Substitutions in a minibinder against Bacteroidota thioredoxin

The target is thioredoxin from Bacteroidota.

Target sequence: MLLTAALLTPACGSNAAKDSQAKAQKSTAEQSNVMHLTKAEFLTKVYNYEKNPKEWKYEGKLPAIVDFYATWCGPCKMVAPILEELAGEYKGKIVVYKIDTDKEPELSAAFGIRSIPTLLFIPAEGTPQVSQGAMPKDALKKAIDEFLLGNKK

Starting binder, 64 residues: GKYYYYSPFGVDENGEFQLLTPEFFAKLREYYEKYLKKENPKKYEIYMKELEKLEKLYKEAEKQ

Predicted starting complex, target first:
């Protein structure tokens, strides 16, 4: 019979050790909420356009935002903190990715990037929409709520 | 409309998402030759090589 070995399920708590997450971290959303992608990671996590060049096939489970940016771009710098906030506010509901267009020239070429920031809004089902330029937080929240999460219409 | 779209899943003139097509490949090449080549020749070479690769992959997929 099994007994009480089941009371070792406290391992799910991982009690004291797990709480260490709050100590050394910045407590900002910077590291835990947005993900910087290489081309290889984009193909795996978002869309493998080399295997599926004729049809959109999203690889993820949650809706996503992809921010194509560069470190020298003023409007990109204005959008970045807003995206960090939203990634935290919608944690578990959407994923926010960032792609440095200078470090990922192949992705930039594939996307035909001519203007940054460029934001790609990827619903869990259906095809993406694209937005150019910085957006205020309220506009981003509306796009998330209505397009990515389907809470309207 | 009269402006090119972002790829490979750009937005056409009606706001609809679409995959890269041979016509869009041609428009991207033209844009990169006219503007990117002068602005950043090294990036231009990388971009043109990547577009050539993607166009080849697209054509291979069409044979299916």
């Amino acid at each position: 019979m099994l007994l009480t070995a089941a009371l070792l399920t406290p391992a799910c708590g991982s009690n004291a050790a797990k709480d260490s997450q709050a100590k050394a971290q910045k407590s900002t959303a910077e590291q835990s909420n947005v993900m910087h992608l290489t081309k290889a990671e984009f193909l795996t996590k978002v869309y493998n356009y080399e295997k599926n060049p004729k049809e959109w096939k999203y690889e993820g489970k949650l809706p996503a935002i992809v921010d194509f940016y560069a470190t020298w771009c003023g409007p990109c710098k204005m959008v970045a903190p807003i995206l960090e906030e939203l990634a935290g506010e919608y944690k578990g509901k959407i994923v926010v990715y960032k792609i440095d267009t200078d470090k990922e020239p192949e992705l930039s070429a594939a996307f035909g990037i001519r203007s940054i920031p460029t934001l790609l809004f990827i619903p869990a089902e259906g095809t993406p929409q694209v937005s150019q330029g910085a957006m205020p937080k309220d506009a981003l929240k509306k796009a998330i709520d209505e397009f990515l999460l389907g809470n309207k219409k | 409309g009269k402006y090119y779209y972002y790829s490979p899943f750009g937005v056409d003139e009606n706001g609809e998402f679409q995959l890269l097509t041979p016509e869009f490949f041609a428009k991207l090449r033209e844009y990169y030759e006219k503007y990117l080549k002068k602005e950043n020749p090294k990036k231009y070479e990388i971009y043109m090589k990547e577009l050539e690769k993607l166009e080849k992959l697209y054509k291979e997929a069409e044979k299916q």

All structures and binding outcomes here are computer predictions, not measurements.

Step 1. After L54Y, the binder is predicted to hold the target about as tightly as the starting design does. With either leucine or tyrosine at this site in its second helix, the binder cannot be placed reliably on the target, so there are no contacts to compare. The starting design remains the running best.

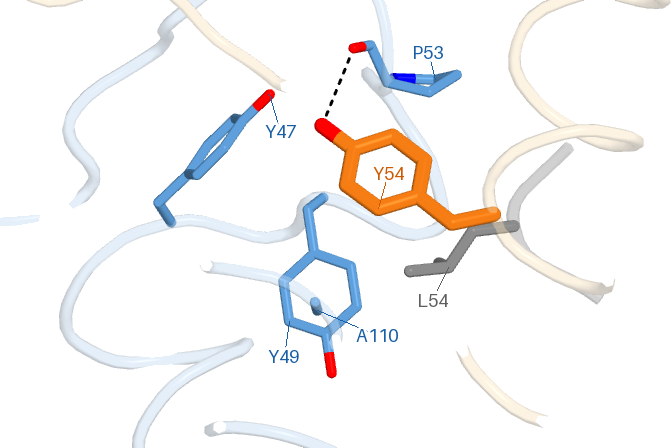
L54Y near target Tyr47, Tyr49, Pro53 and Ala110, with the old side chain gray, the new one orange and target residues blue. Only one of the repeated predictions is pictured each time, with dashes for its possible hydrogen bonds; a bond that most other predictions lack is treated as absent in the text.

Step 2. Under E62D, the computed affinity barely moves. Aspartate keeps the negative charge on a shorter side chain near the end of the second helix. The binder's placement stays uncertain, and the substitution is dropped.

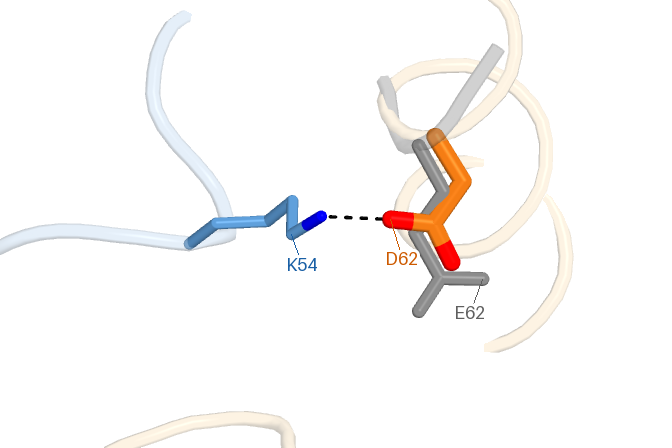
E62D beside target Lys54.

Step 3. P8F appears to have little effect on predicted binding. An aromatic ring replaces a rigid loop proline, yet no dependable interface emerges. Proline stays.

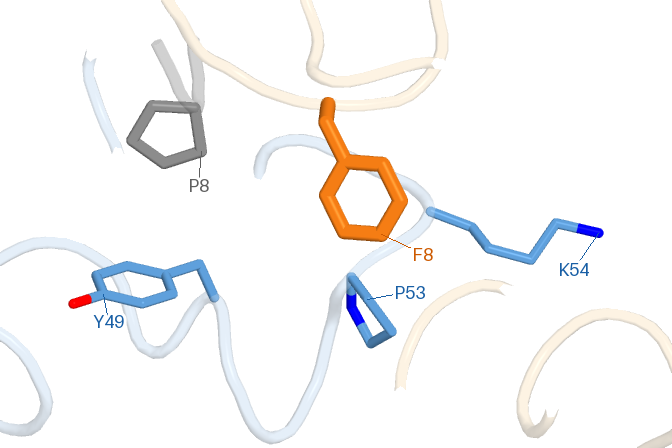
P8F with target Tyr49, Pro53 and Lys54, the old binder overlaid on the new pose.

Step 4. Once Y6A is introduced, the modelled binder is neither clearly tighter nor weaker. Trimming this loop tyrosine to a methyl group leaves the docking unresolved, so tyrosine is retained.

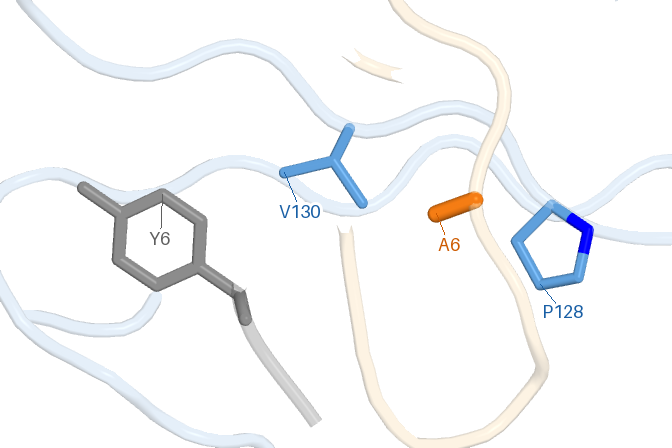
Y6A with target Pro128 and Val130, the old binder overlaid on the new pose.

Step 5. P8W likely leaves the binder neither tighter nor looser in the model. Tryptophan offers more surface than phenylalanine did here, but it too fails to settle the binder in place and is discarded.

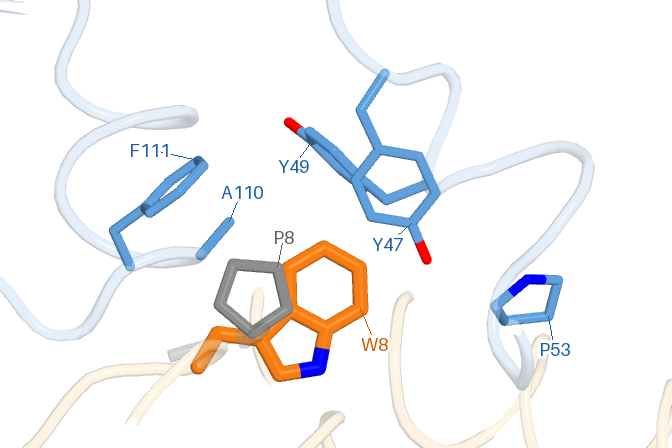
P8W near target Tyr47, Tyr49, Pro53, Ala110 and Phe111.

Step 6. The predicted effect of L19F on binding is positive. Where the leucine version had no reliable placement, the binder's loop now sets Phe19 against target Tyr47, Tyr49, Ala110 and Phe111. A flat, hydrophobic ring plausibly suits this largely aromatic patch and gives the binder an anchor. This design becomes the running best.

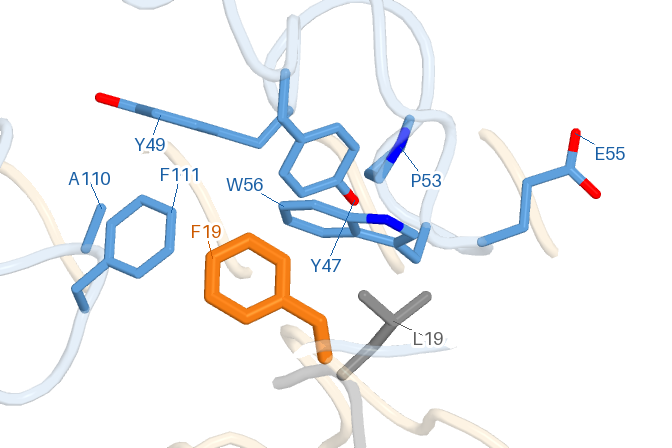
L19F among target Tyr47, Tyr49, Pro53, Glu55, Trp56, Ala110 and Phe111.

Step 7. After G10L, the binder is expected to grip more tightly than the running best does. Its loop glycine made no lasting contact, whereas Leu10 rests on target Phe111 and Val130. Binder Phe9 also reaches target Gly112, and binder Phe17 reaches Val130. Leucine probably covers hydrophobic surface that glycine left open, while steadying the loop. G10L is carried forward.

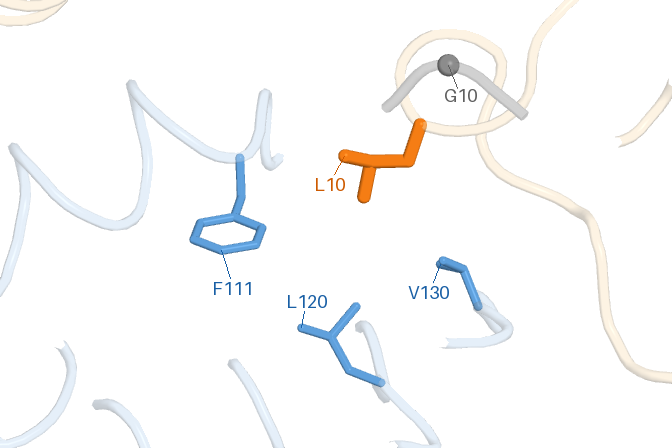
G10L with target Phe111, Leu120 and Val130, the old binder overlaid on the new pose.

Step 8. Under F17L, the predicted affinity moves downward. In the binder's loop, Phe17 spans target Trp56, Thr127, Pro128 and Val130, but leucine touches only Pro128. Hydrophobicity alone seems insufficient without the ring's reach and breadth. Phenylalanine stays.

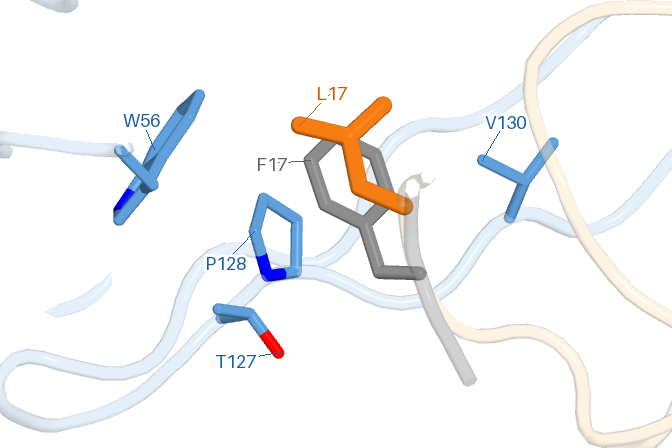
F17L with target Trp56, Thr127, Pro128 and Val130.

Step 9. L20P appears to impair predicted binding severely. The binder's loop residue Leu20 lies against target Pro53, and proline loses that contact. The whole binder shifts: its Phe19 picks up target Lys54 and Glu55, while its Phe9 leaves Gly112 and Arg114 and its Phe17 leaves Val130. Proline's constrained backbone may distort the loop right beside the Phe19 anchor. The substitution is rejected.

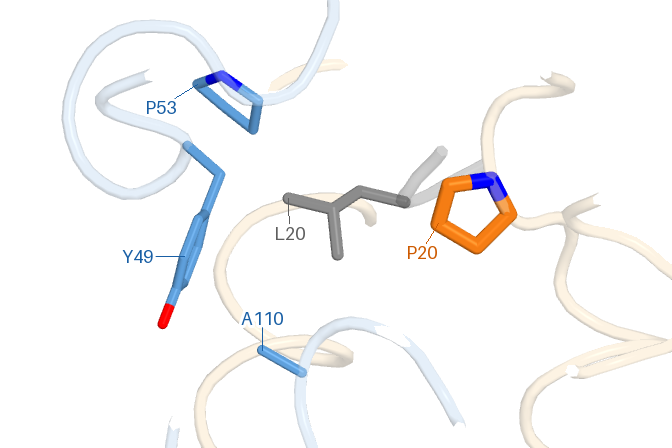
L20P near target Tyr49, Pro53 and Ala110.

Step 10. Once F9Y is introduced, the binder becomes weaker in the model. Both rings at this loop position touch target Gly112 and Arg114. Tyrosine adds a hydrogen bond to Arg114, and binder Tyr4 meets target Gln132, so the contacts do not explain the decline. An extra hydrogen bond does not guarantee a gain, and Phe9 is kept.

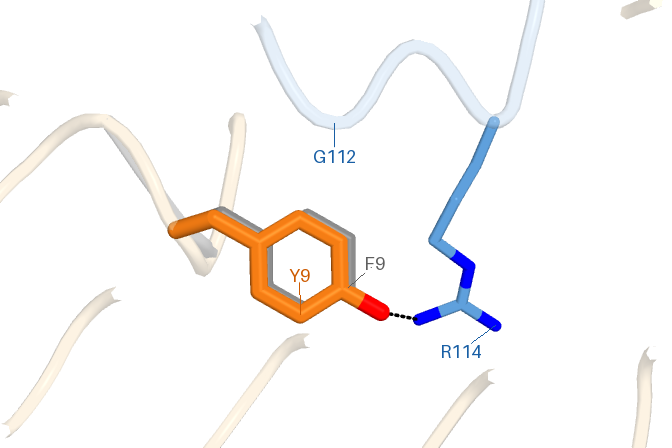
F9Y beside target Gly112 and Arg114.

Step 11. L28M likely leaves the modelled binder about as tight as the running best. From the first helix, leucine and methionine both lie against target Gly112, as might be expected of similarly sized hydrophobic side chains. A new contact between binder Tyr58 and target Pro53 brings no clear benefit. Leucine stays.

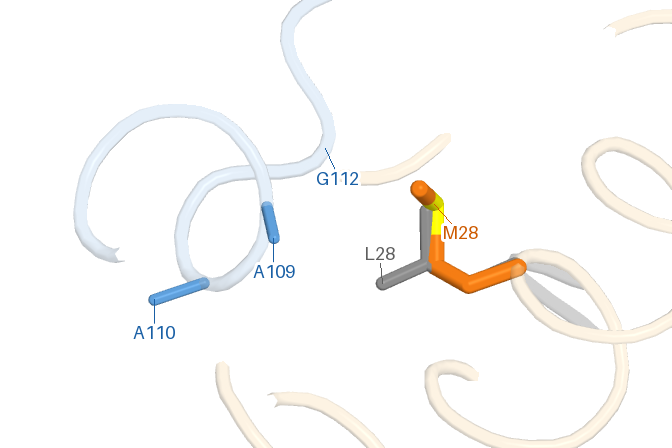
L28M near target Ala109, Ala110 and Gly112.

Step 12. The computed effect of F19M on binding is negative. Methionine keeps target Tyr47 but trades Tyr49, Ala110 and Phe111 for Lys54, Glu55 and Trp56. Binder Phe17 also loses target Val130, and moving binder Glu50 away from the like-charged target Glu106 does not compensate. Since phenylalanine outperforms both leucine and methionine, the patch seems to prefer a rigid ring to an aliphatic chain. Phe19 remains.

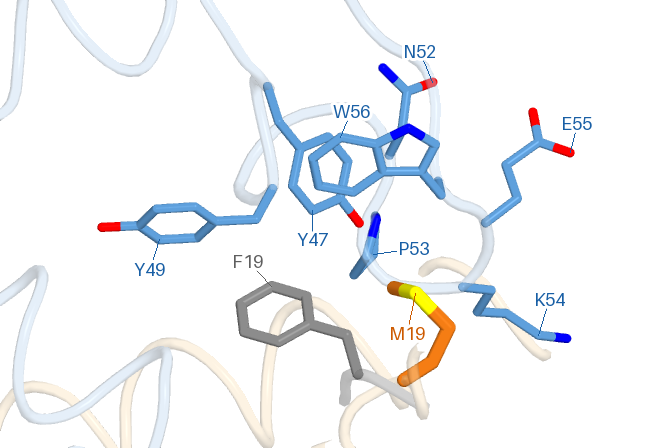
F19M among target Tyr47, Tyr49, Asn52, Pro53, Lys54, Glu55 and Trp56.

Step 13. After F24Q, the binder is predicted to hold on far more loosely than the running best does. Phe24, in its first helix, touches target Phe111, while glutamine finds no steady partner. The binder slides, taking its Phe19 off target Tyr47 and toward Pro53, Lys54 and Glu55, and its Leu10 and Phe17 both lose target Val130. A polar side chain here may undermine the hydrophobic packing that positions these loop residues. The substitution is dropped.

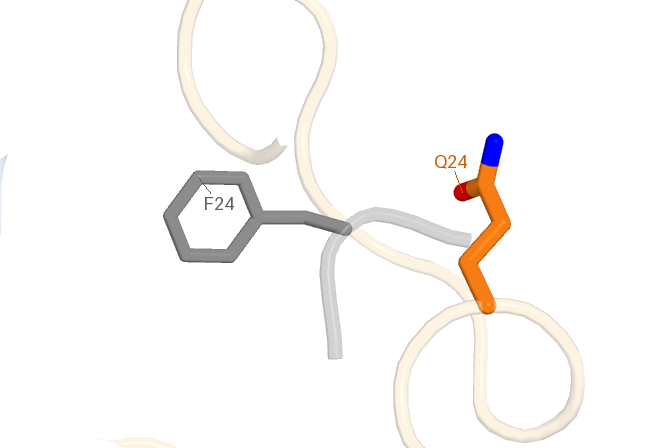
F24Q, the old binder overlaid on the new pose, with no target residue close enough to be drawn.

Step 14. Under Y4R, the expected affinity hardly changes. The binder's loop tyrosine only grazes target Gln129, and arginine merely brushes Gln129 and Ser131. Binder Tyr3 gains target Pro136 and Ala139, to little effect. Position 4 seems peripheral, and tyrosine is retained.

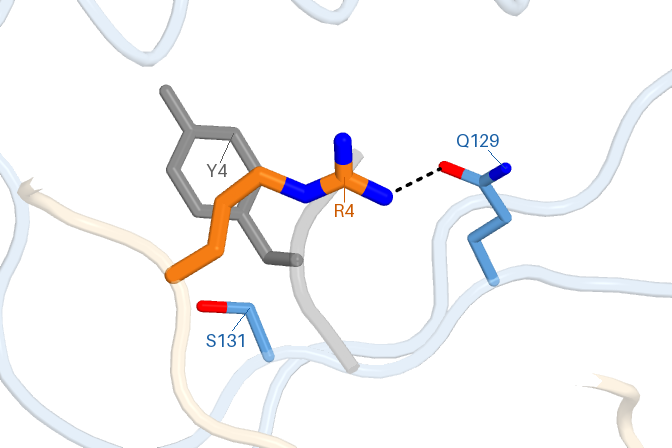
Y4R near target Gln129 and Ser131.

Step 15. E50R appears to damage predicted binding badly. Binder Glu50, in the second helix, forms a salt bridge with target Lys39 and touches Glu106 and Ala109, although it sits near the negative charges of target Glu50 and Glu106. Arginine might seem a good match for those acids, yet with it the binder can no longer be placed reliably. Losing the bridge and bringing a bulky positive group toward Lys39 may be responsible. Glutamate stays.

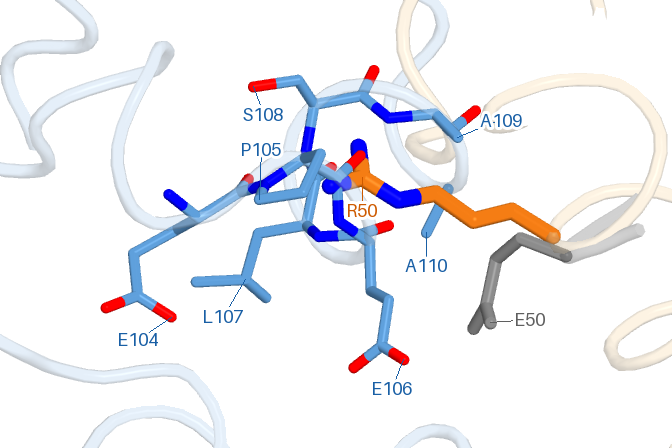
E50R with target Glu104 through Ala110, the variant overlaid on the earlier design's pose.

Step 16. Once S7H is introduced, the modelled binder becomes tighter. The loop serine scarcely reaches target Val130 and Gln132, but histidine sits against both. Binder Tyr6 also gains a backbone-to-backbone hydrogen bond with Val130. The larger, partly polar ring plausibly suits this mixed surface and draws the loop against the target's strand. S7H joins the running best.

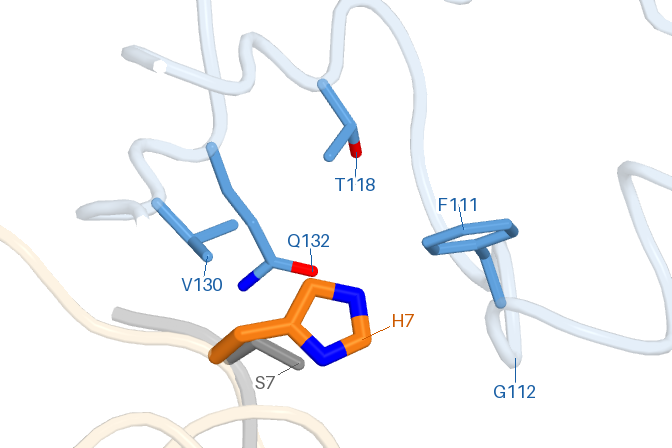
S7H with target Phe111, Gly112, Thr118, Val130 and Gln132.

Step 17. L10I likely makes the binder far looser than the running best, according to the prediction. Isoleucine still touches target Phe111 and Val130, as leucine does, but binder Tyr5 loses target Gln129 and binder Phe17 loses Val130. Branching next to the backbone may nudge the loop out of position, though these contacts only partly explain so large a drop. Leucine is kept.

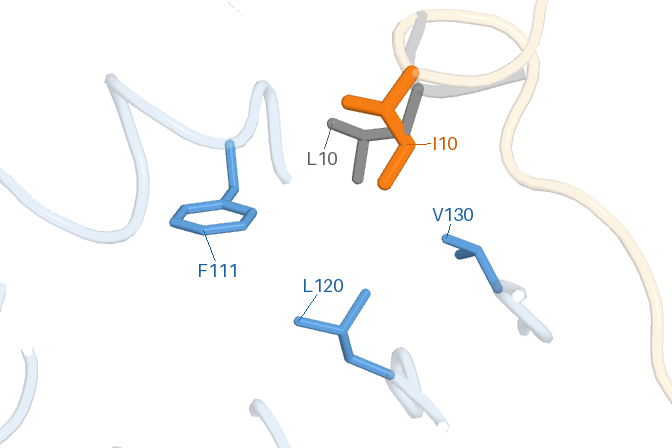
L10I with target Phe111, Leu120 and Val130.

Step 18. The predicted effect of F24I on binding is positive. In this running best, Phe24 only skims target Ala110 and Phe111, and isoleucine has no lasting target contact, so the benefit is probably indirect. Binder Leu20 moves from target Pro53 to Ala110, binder Tyr32 gains Ala109, and binder Leu28 leaves Gly112. Binder Tyr6 exchanges its hydrogen bond with Val130 for a backbone hydrogen bond to Gln132. Glutamine also lacked target contact here and fared badly, which suggests that the position needs hydrophobic character to support the binder's own packing, with a smaller side chain letting the neighbors settle. F24I is carried forward.

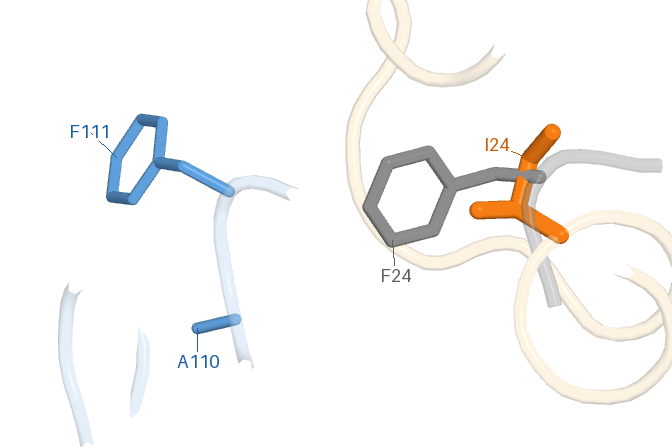
F24I near target Ala110 and Phe111.

The best design overall combines S7H, G10L, L19F and F24I. It is predicted to bind far better than the starting design, and its modelled interface is well defined.

Final binder: GKYYYYHPFLVDENGEFQFLTPEIFAKLREYYEKYLKKENPKKYEIYMKELEKLEKLYKEAEKQ

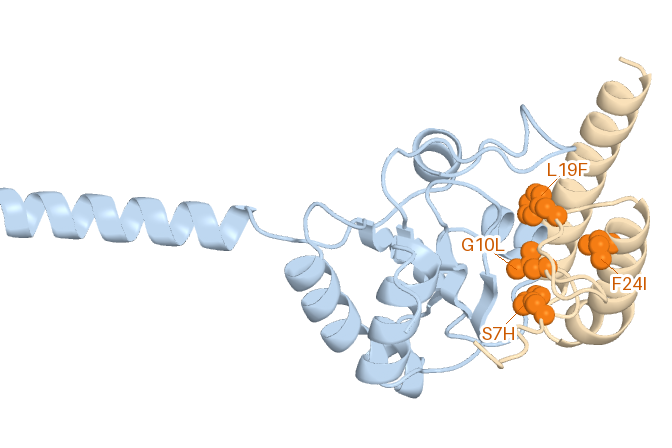
The final complex, with the target pale blue, the binder pale orange and the side chains that differ from the start as orange spheres.

Against this target, the predictions favor a loop that presents well-shaped hydrophobic side chains. Binder Phe19 covers the patch of target Tyr47, Tyr49, Ala110 and Phe111, and binder Phe17 spans Trp56, Thr127, Pro128 and Val130. Leucine at binder position 10 bridges target Phe111 and Val130, histidine at 7 fits Val130 and Gln132, and phenylalanine at 9 sits by Gly112. Behind these, the models prefer leucine at 20 and a compact hydrophobic residue at 24.

The binder's second helix supplies charge pairing, notably its Glu50 with target Lys39. Its Lys43 and Lys53 also pair with target Asp102 and Glu50, respectively, though neither was varied. Binder positions 6, 8, 54 and 62 were changed only before a reliable interface existed, so their preferences remain open.

The predictions argue against giving up the rings at binder positions 17 and 19 or adding a hydroxyl at 9, and most strongly against isoleucine at 10, proline at 20, glutamine at 24 and charge reversal at 50.